The target is a nuclease from the cyanobacterium Oxynema, or possibly one domain of it. The binding site combines an aromatic and acidic loop with a nearby stretch of loop and helix rich in charged side chains. The binder is a helical miniprotein of 75 residues. Nothing here is measured: all structures and outcomes are computed predictions.

Target sequence: MSDLSLNEIVDQLRELTRDLYWFSESDYAWEVRILPEATIAPETVRQQSQKPANAEIETVEFDPFFQRAVEEKDWYGDRERETVGRYRQLVQFLQENLHDLIVYRVGAIEVEIFVFGKTKTGEVVGLNTISVET

Starting binder: GLREFVEELEEALKLPPNEFYEEAQRLYEKYSGNPKIVKALRRILRARMGYDSEEEAEKEMFKLAREIIEEFKAQ

Here is the predicted structure of the unmutated complex.
């Protein structure tokens, strides 16, 4: 049975992202965000962001955002293939349990990344990290 | 400690790219008990996935290794 409760989704996201890092120069952990009464919109991102109110928000489609994370390249070793496997599991879980998946990028240099989706009952859940981009 | 790590990373930079990658992984396991070193090596190793070509990834790994050496020597 694949219909998970909000709490089960959150618990699984925390486990799926344990010691999983995005492709940047710093070790910012993925953090789970729970926004049960929010809508998925730039204003929601503003309220979650630590950036000044004038920081630029960029919308990125979910699949292109994760494309590099789930693609195995021929030169990859065991370490990289393991990371691809972890991201494939995460992406599959997100796609199976959430809808309206979208990515927001906020600011520059230390770019905040928010991955949001809606549960089948309408709660907004997501993941947040920071990508150091110089 | 940190001085030994820096010396090993400096020697690793003299290796061909595929040998450098293997040496960086060895150092990651060797220094697994040192959070500062682990954090630095993780930066290098993740660069391997950051680019569309192996050549670009290798260039960034070497660049990051040089930057880390300079950072540790400045402490």

Binder residues 21 to 28 lie in helix 2, 39 to 50 in helix 3, 51 and 52 in a loop, and 54 to 64 in helix 4. Each candidate is built from the incumbent, the best design so far, and compared with it.

Binder Leu64 rests against target Glu25. Does Leu64Ile strengthen, weaken or preserve binding? Preserves it, by this estimate. Isoleucine makes the same contact, as seems reasonable for a similarly sized hydrocarbon. The starting design stays.

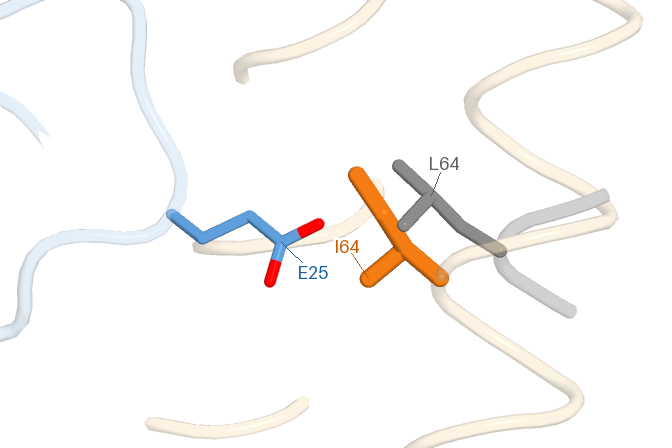
Leu64Ile beside target Glu25, with the old side chain gray, the new one orange and the target blue. Each close-up shows one of several predicted models, with close polar atoms joined by dashes; the text goes by what most predictions agree on, which may be fewer bonds.

Binder Met49 nestles among target Phe23, Tyr76, Glu80 and Thr83, while Asp52 forms salt bridges with target Arg68 and Lys73. Will the target be bound less tightly after Met49Asn and Asp52Trp? Yes, far less tightly, the prediction says. No reliable complex emerges. Losing either hydrophobic packing or charge pairing could be responsible.

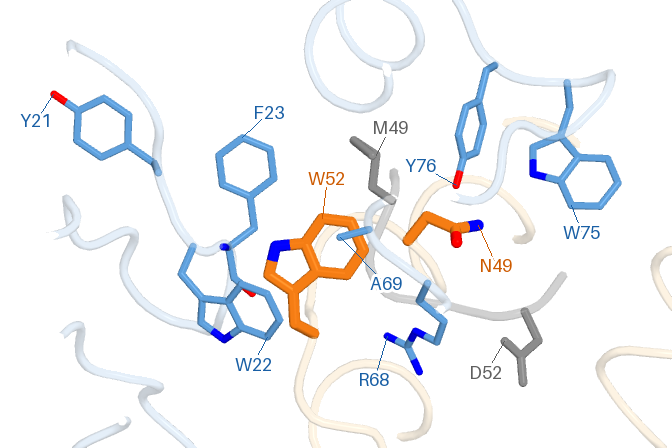
Met49Asn and Asp52Trp with target Phe23, Arg68 and Tyr76.

Binder Gln25 grazes target Arg79, and Gly50 hydrogen-bonds through its backbone to target Arg68. Is Gln25Asn with Gly50Leu an improvement? Yes, a predicted improvement, and the new incumbent. Asn25 remains peripheral, while Leu50 keeps the backbone bond and reaches target Phe23 and Ser24. That added packing is a plausible reason, though neither replacement is tested alone.

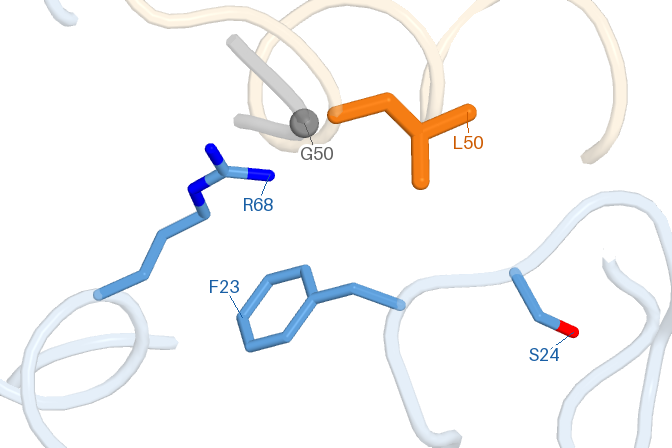
Gly50Leu with target Phe23, Ser24 and Arg68.

Binder Lys39 now only brushes target Asp27. Does Lys39Ser retain, exceed or fall short of the incumbent's binding? Retains it, as modelled. Serine hydrogen-bonds to Asp27, but binder Arg48 and Ala57 lose their packing against target Trp75, perhaps cancelling the gain. Lysine stays.

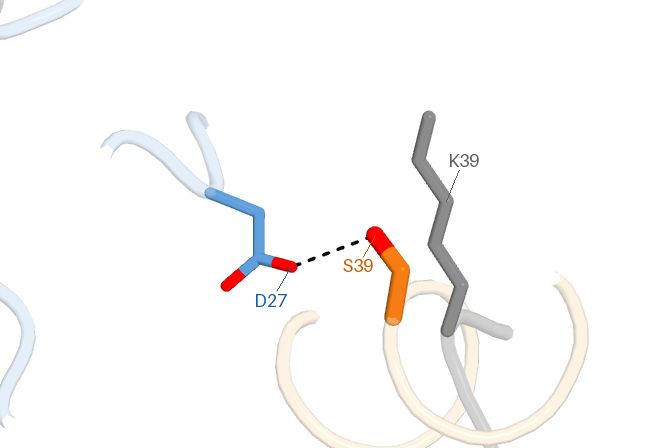
Lys39Ser beside target Asp27.

The binder's Tyr21 lies against target Gly77 and Glu80 and hydrogen-bonds to the latter, while its Tyr51 skims target Arg68, Lys73 and Trp75. What is the verdict on Tyr21Arg with Tyr51Arg? Detrimental, by prediction. Arg21 finds no lasting contact, and Arg51 stays marginal. The lost ring and bond at 21 may matter, but so might a new positive charge near the target's basic residues.

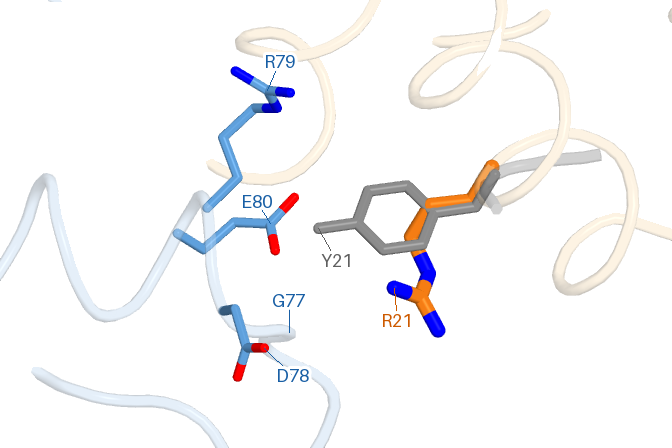
Binder Tyr21Arg with target Gly77, Arg79 and Glu80.

Binder Arg46 bonds to the backbone of target Ser24, touches Ser26 and forms a salt bridge with Asp27. Binder Glu54 leans on target Trp75. What do Arg46Lys and Glu54Asp do to binding? Weaken it greatly, by this estimate. The binder has no dependable placement. Both replacements conserve charge, so reach or hydrogen-bonding geometry may be the issue, at either position.

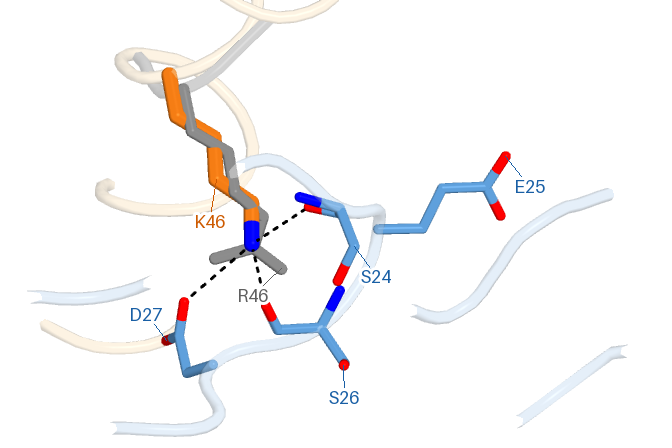
Arg46Lys with the target loop from Ser24 to Asp27.

Binder Arg48 touches target Trp75 and Glu80, bonding to the backbone of the first and forming a salt bridge with the second. Does Arg48Ala loosen the hold? Yes, the modelled binding is less tight. Alanine still touches Glu80 and bonds to Trp75 through its own backbone, but the salt bridge and tryptophan packing disappear. Arginine's charge and length probably both help.

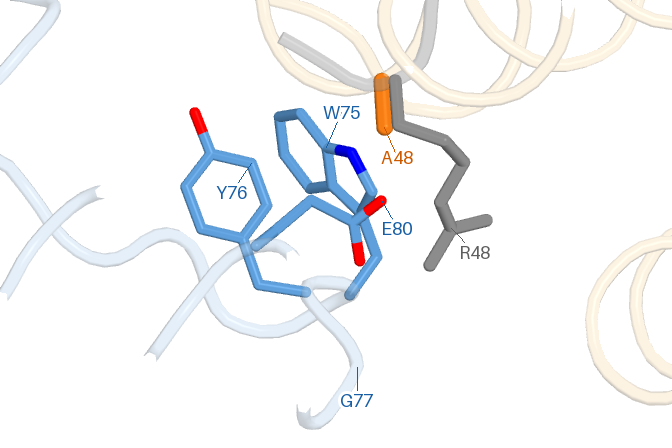
Arg48Ala with target Trp75 and Glu80.

Binder Met49 sits by target Phe23 and Tyr76, and Ala57 touches target Trp75. Do Met49Ile and Ala57Phe improve on the incumbent? No, they are a large predicted step backward, leaving no credible complex. Isoleucine branches close to the backbone and may fit poorly, or phenylalanine may crowd the tryptophan.

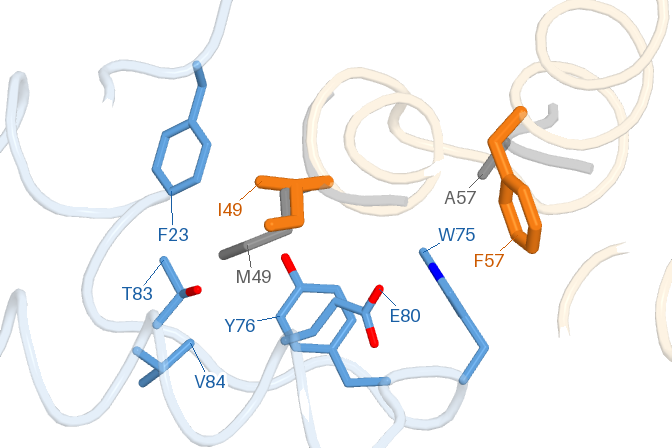
Met49Ile and Ala57Phe with target Phe23, Trp75 and Tyr76.

Binder Tyr21 and Met49 both contact target Glu80. How does Tyr21His with Met49Asp measure up? It falls far short in predicted binding, and the arrangement of the chains is uncertain. Aspartate would put a negative charge among aromatic rings and beside a glutamate, a likely penalty, although histidine may contribute too.

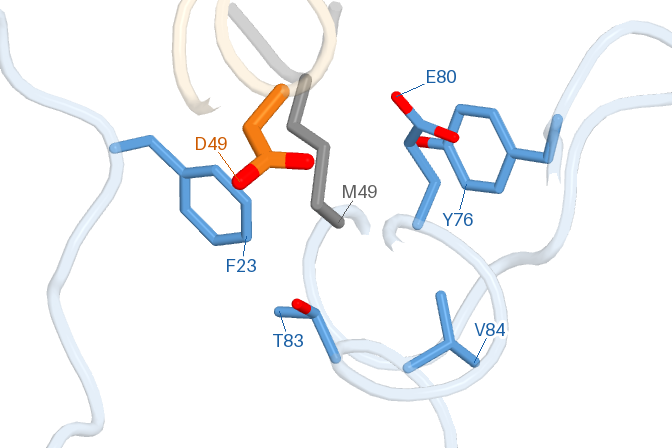
Met49Asp with target Phe23, Tyr76 and Glu80.

Binder Arg46 spans target Ser24, Ser26 and Asp27. What is the verdict on Arg46Asn? Beneficial, as computed, and it is carried forward. Asparagine gives up the salt bridge but touches target Phe23 and bonds to the backbone of both Ser24 and Ser26. Binder Arg43 also gains a bond to the target's Glu25 backbone. A compact amide seems to match this loop better than a long charged chain.

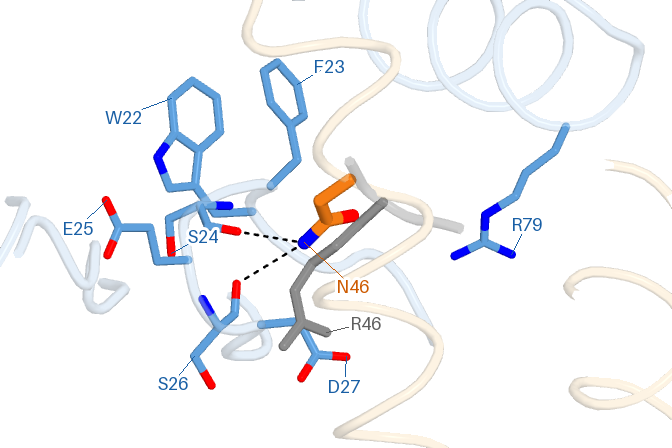
Arg46Asn with target Phe23, Ser24, Ser26 and Asp27.

Binder Lys39 and Arg42 now both form salt bridges with target Asp27, and Arg42 also touches the target's Tyr21. Do Lys39Glu and Arg42Ile strengthen, weaken or preserve binding? Weaken it sharply, by this estimate. Glu39 drifts out of contact, and Ile42 touches Asp27 without pairing with it. Stripping positive partners from an aspartate while adding a negative neighbour is the likely cost.

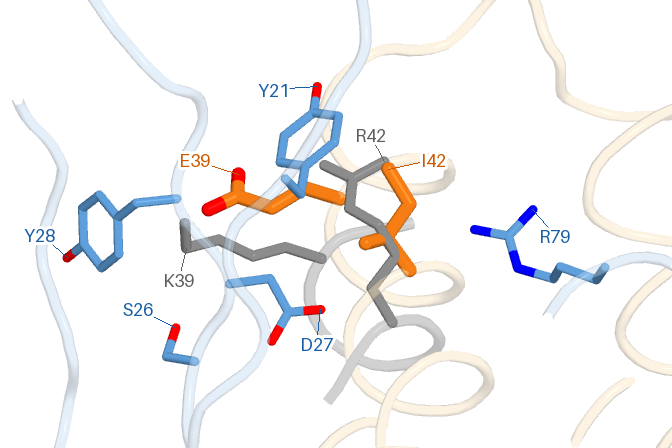
Arg42Ile and Lys39Glu with target Tyr21 and Asp27.

Neither binder Ala47 nor Phe62 has a persistent target contact. Will binding be less tight after Ala47Met and Phe62Arg? No, it is predicted to be tighter, and both join the incumbent. Met47 just reaches target Ser24 and Glu25, while Arg62 stays out of contact. The contacts do not explain this gain.

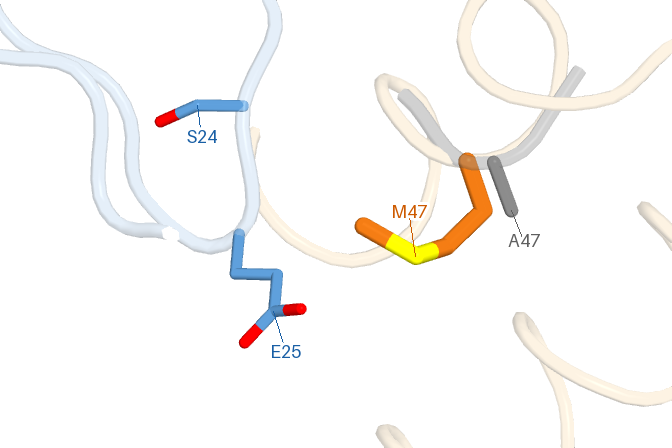
Ala47Met with target Ser24 and Glu25.

Binder Lys39 pairs with target Asp27, and Glu54 rests on target Trp75. Is Lys39Arg with Glu54Met an improvement? No, it is predicted to be on par, so neither is kept. Arg39 touches Asp27 without a salt bridge, and Met54 still meets Trp75. Neither original charge pairing at 39 nor charge at 54 appears essential.

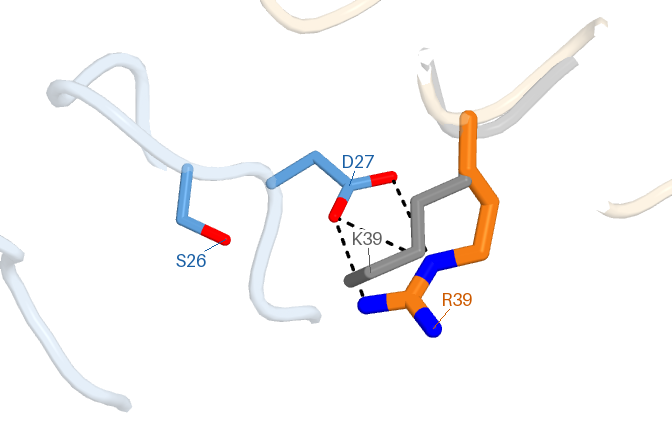
Lys39Arg with target Ser26 and Asp27.

Binder Arg42 lies against target Tyr21 and forms a salt bridge with Asp27. Does Arg42Tyr retain, exceed or fall short of the incumbent's binding? Falls far short, as modelled. Tyrosine touches both residues, but the salt bridge goes, as do Lys39's bridge and Asn46's bond to target Ser26. Arginine seems to hold a wider polar network together.

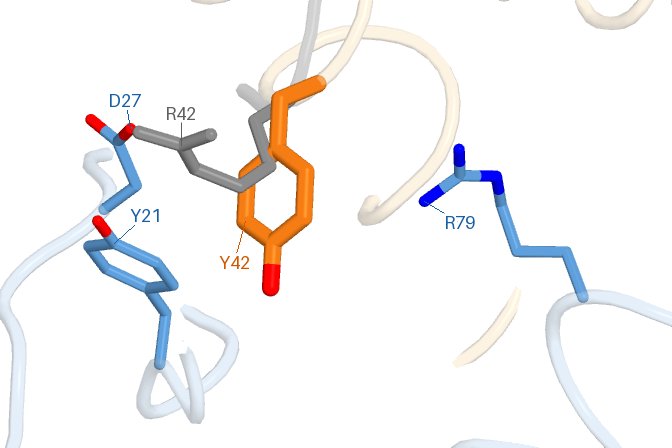
Arg42Tyr with target Tyr21, Asp27 and Arg79.

Binder Lys39 still forms its salt bridge with target Asp27. What is the verdict on Lys39Ser in this incumbent? Beneficial, by prediction, and serine is adopted. It hydrogen-bonds to Asp27, while Asn46 gains a bond to the target's Ser24 backbone and Met47 settles against target Glu25. The same replacement was neutral earlier, so its value probably depends on its neighbours, which now include Asn46 and Met47.

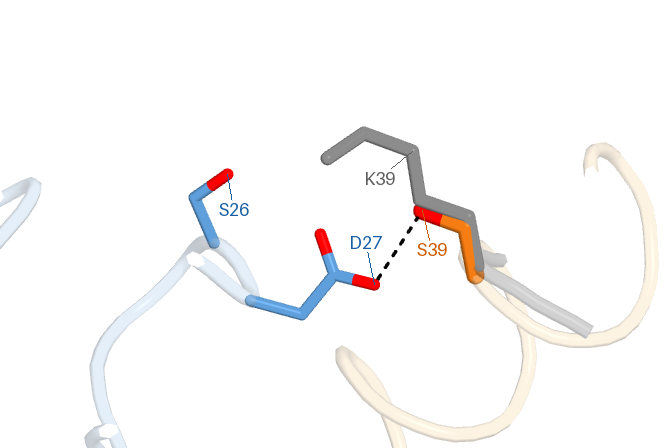
Lys39Ser with target Ser26 and Asp27.

Binder Arg43 bonds to the backbone of target Glu25 and touches Ser26 and Asp27. What does Arg43Leu do to binding? Weakens it, by this estimate. Leucine keeps the packing, but its side chain cannot hydrogen-bond. Asn46 also loses its bonds to the loop and Met47 its packing, suggesting that these contacts support one another.

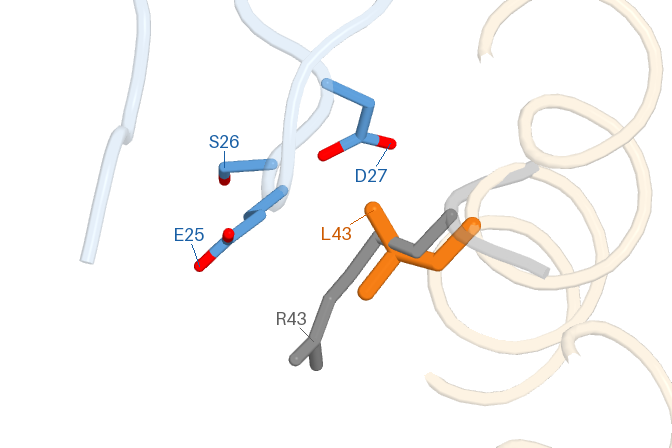
Arg43Leu with target Glu25, Ser26 and Asp27.

Binder Tyr28 rests on target Arg79, and Met49 on target Phe23, Tyr76, Glu80 and Thr83. Will the target be bound less tightly after Tyr28Trp and Met49Leu? No, about equally tightly in the prediction, and the incumbent stands. Both new residues keep the old contacts. Leucine, hydrophobic and branching farther out than isoleucine, may be a closer stand-in for methionine.

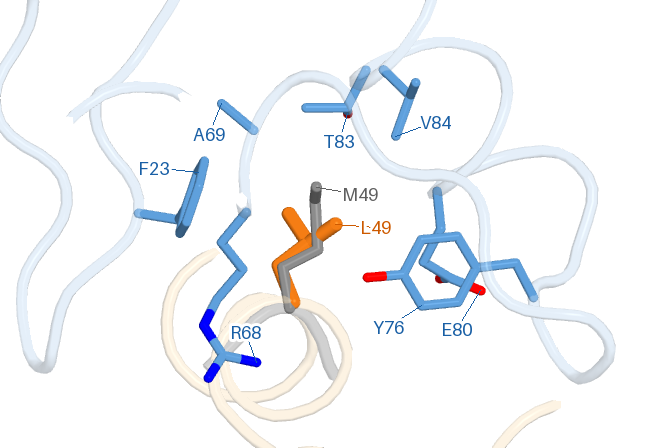
Met49Leu with target Phe23, Tyr76, Glu80 and Thr83.

Binder Ser39 hydrogen-bonds to target Asp27. Does Ser39Glu improve on the incumbent? No, it is a large step backward in predicted binding. Glutamate scarcely meets Asp27, and Arg43 loses its bond to target Glu25. Repulsion between the acids is the likely cause, consistent with the earlier candidate carrying Glu39.

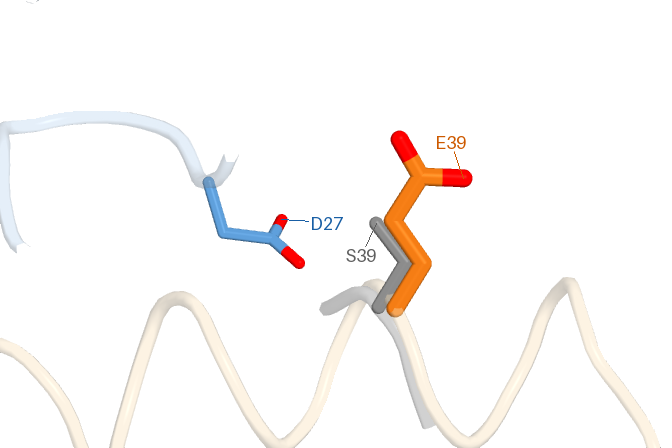
Ser39Glu beside target Asp27.

Binder Tyr28 touches target Arg79. Binder Arg42 contacts target Tyr21 and pairs with Asp27, though it also sits near the like charge of Arg79. How does Tyr28Met with Arg42Gly compare? It falls short in computed binding. Both new residues make only glancing contact, and Ser39 loses its bond to Asp27. Relieving repulsion apparently does not repay the lost contacts, though the blame cannot be divided.

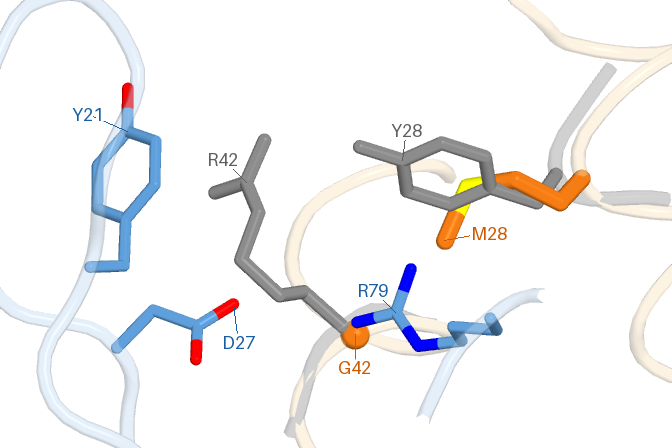
Arg42Gly and Tyr28Met with target Tyr21, Asp27 and Arg79.

The best design carries Gln25Asn, Lys39Ser, Arg46Asn, Ala47Met, Gly50Leu and Phe62Arg. It is predicted to bind far better than the start, with a confidently modelled interface.

Final binder: GLREFVEELEEALKLPPNEFYEEANRLYEKYSGNPKIVSALRRILNMRMLYDSEEEAEKEMRKLAREIIEEFKAQ

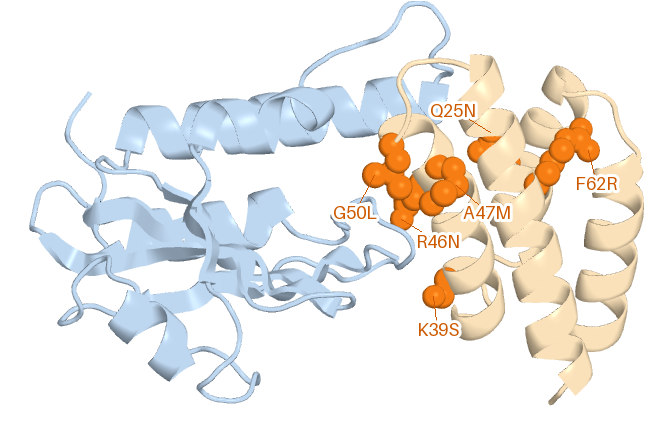
The final complex, with the target pale blue, the binder pale orange and side chains that differ from the start as orange spheres.

The predictions favor a binder whose helix 3 carries most of the interface. Facing the target loop from Ser24 to Asp27, they favor a polar network: Arg42 to pair with Asp27, Arg43 and Asn46 to bond to the loop's backbone, and Ser39 as a small hydrogen-bond donor once those neighbours are in place. Glutamate at 39, loss of arginine at 42 and leucine at 43 are choices to avoid.

Around target Phe23 and Tyr76, the predictions favor hydrophobic packing from methionine or leucine at 49 and leucine at 50. Asparagine, aspartate and isoleucine at 49 all appear in much poorer candidates, though always with another replacement. Arg48 supplies both a charge for target Glu80 and a long chain for Trp75. On less direct evidence, the predictions also favor keeping binder Tyr21 against target Glu80, an aromatic ring at 28 against Arg79, Asp52 opposite Arg68, and a small residue at 57 beside Trp75.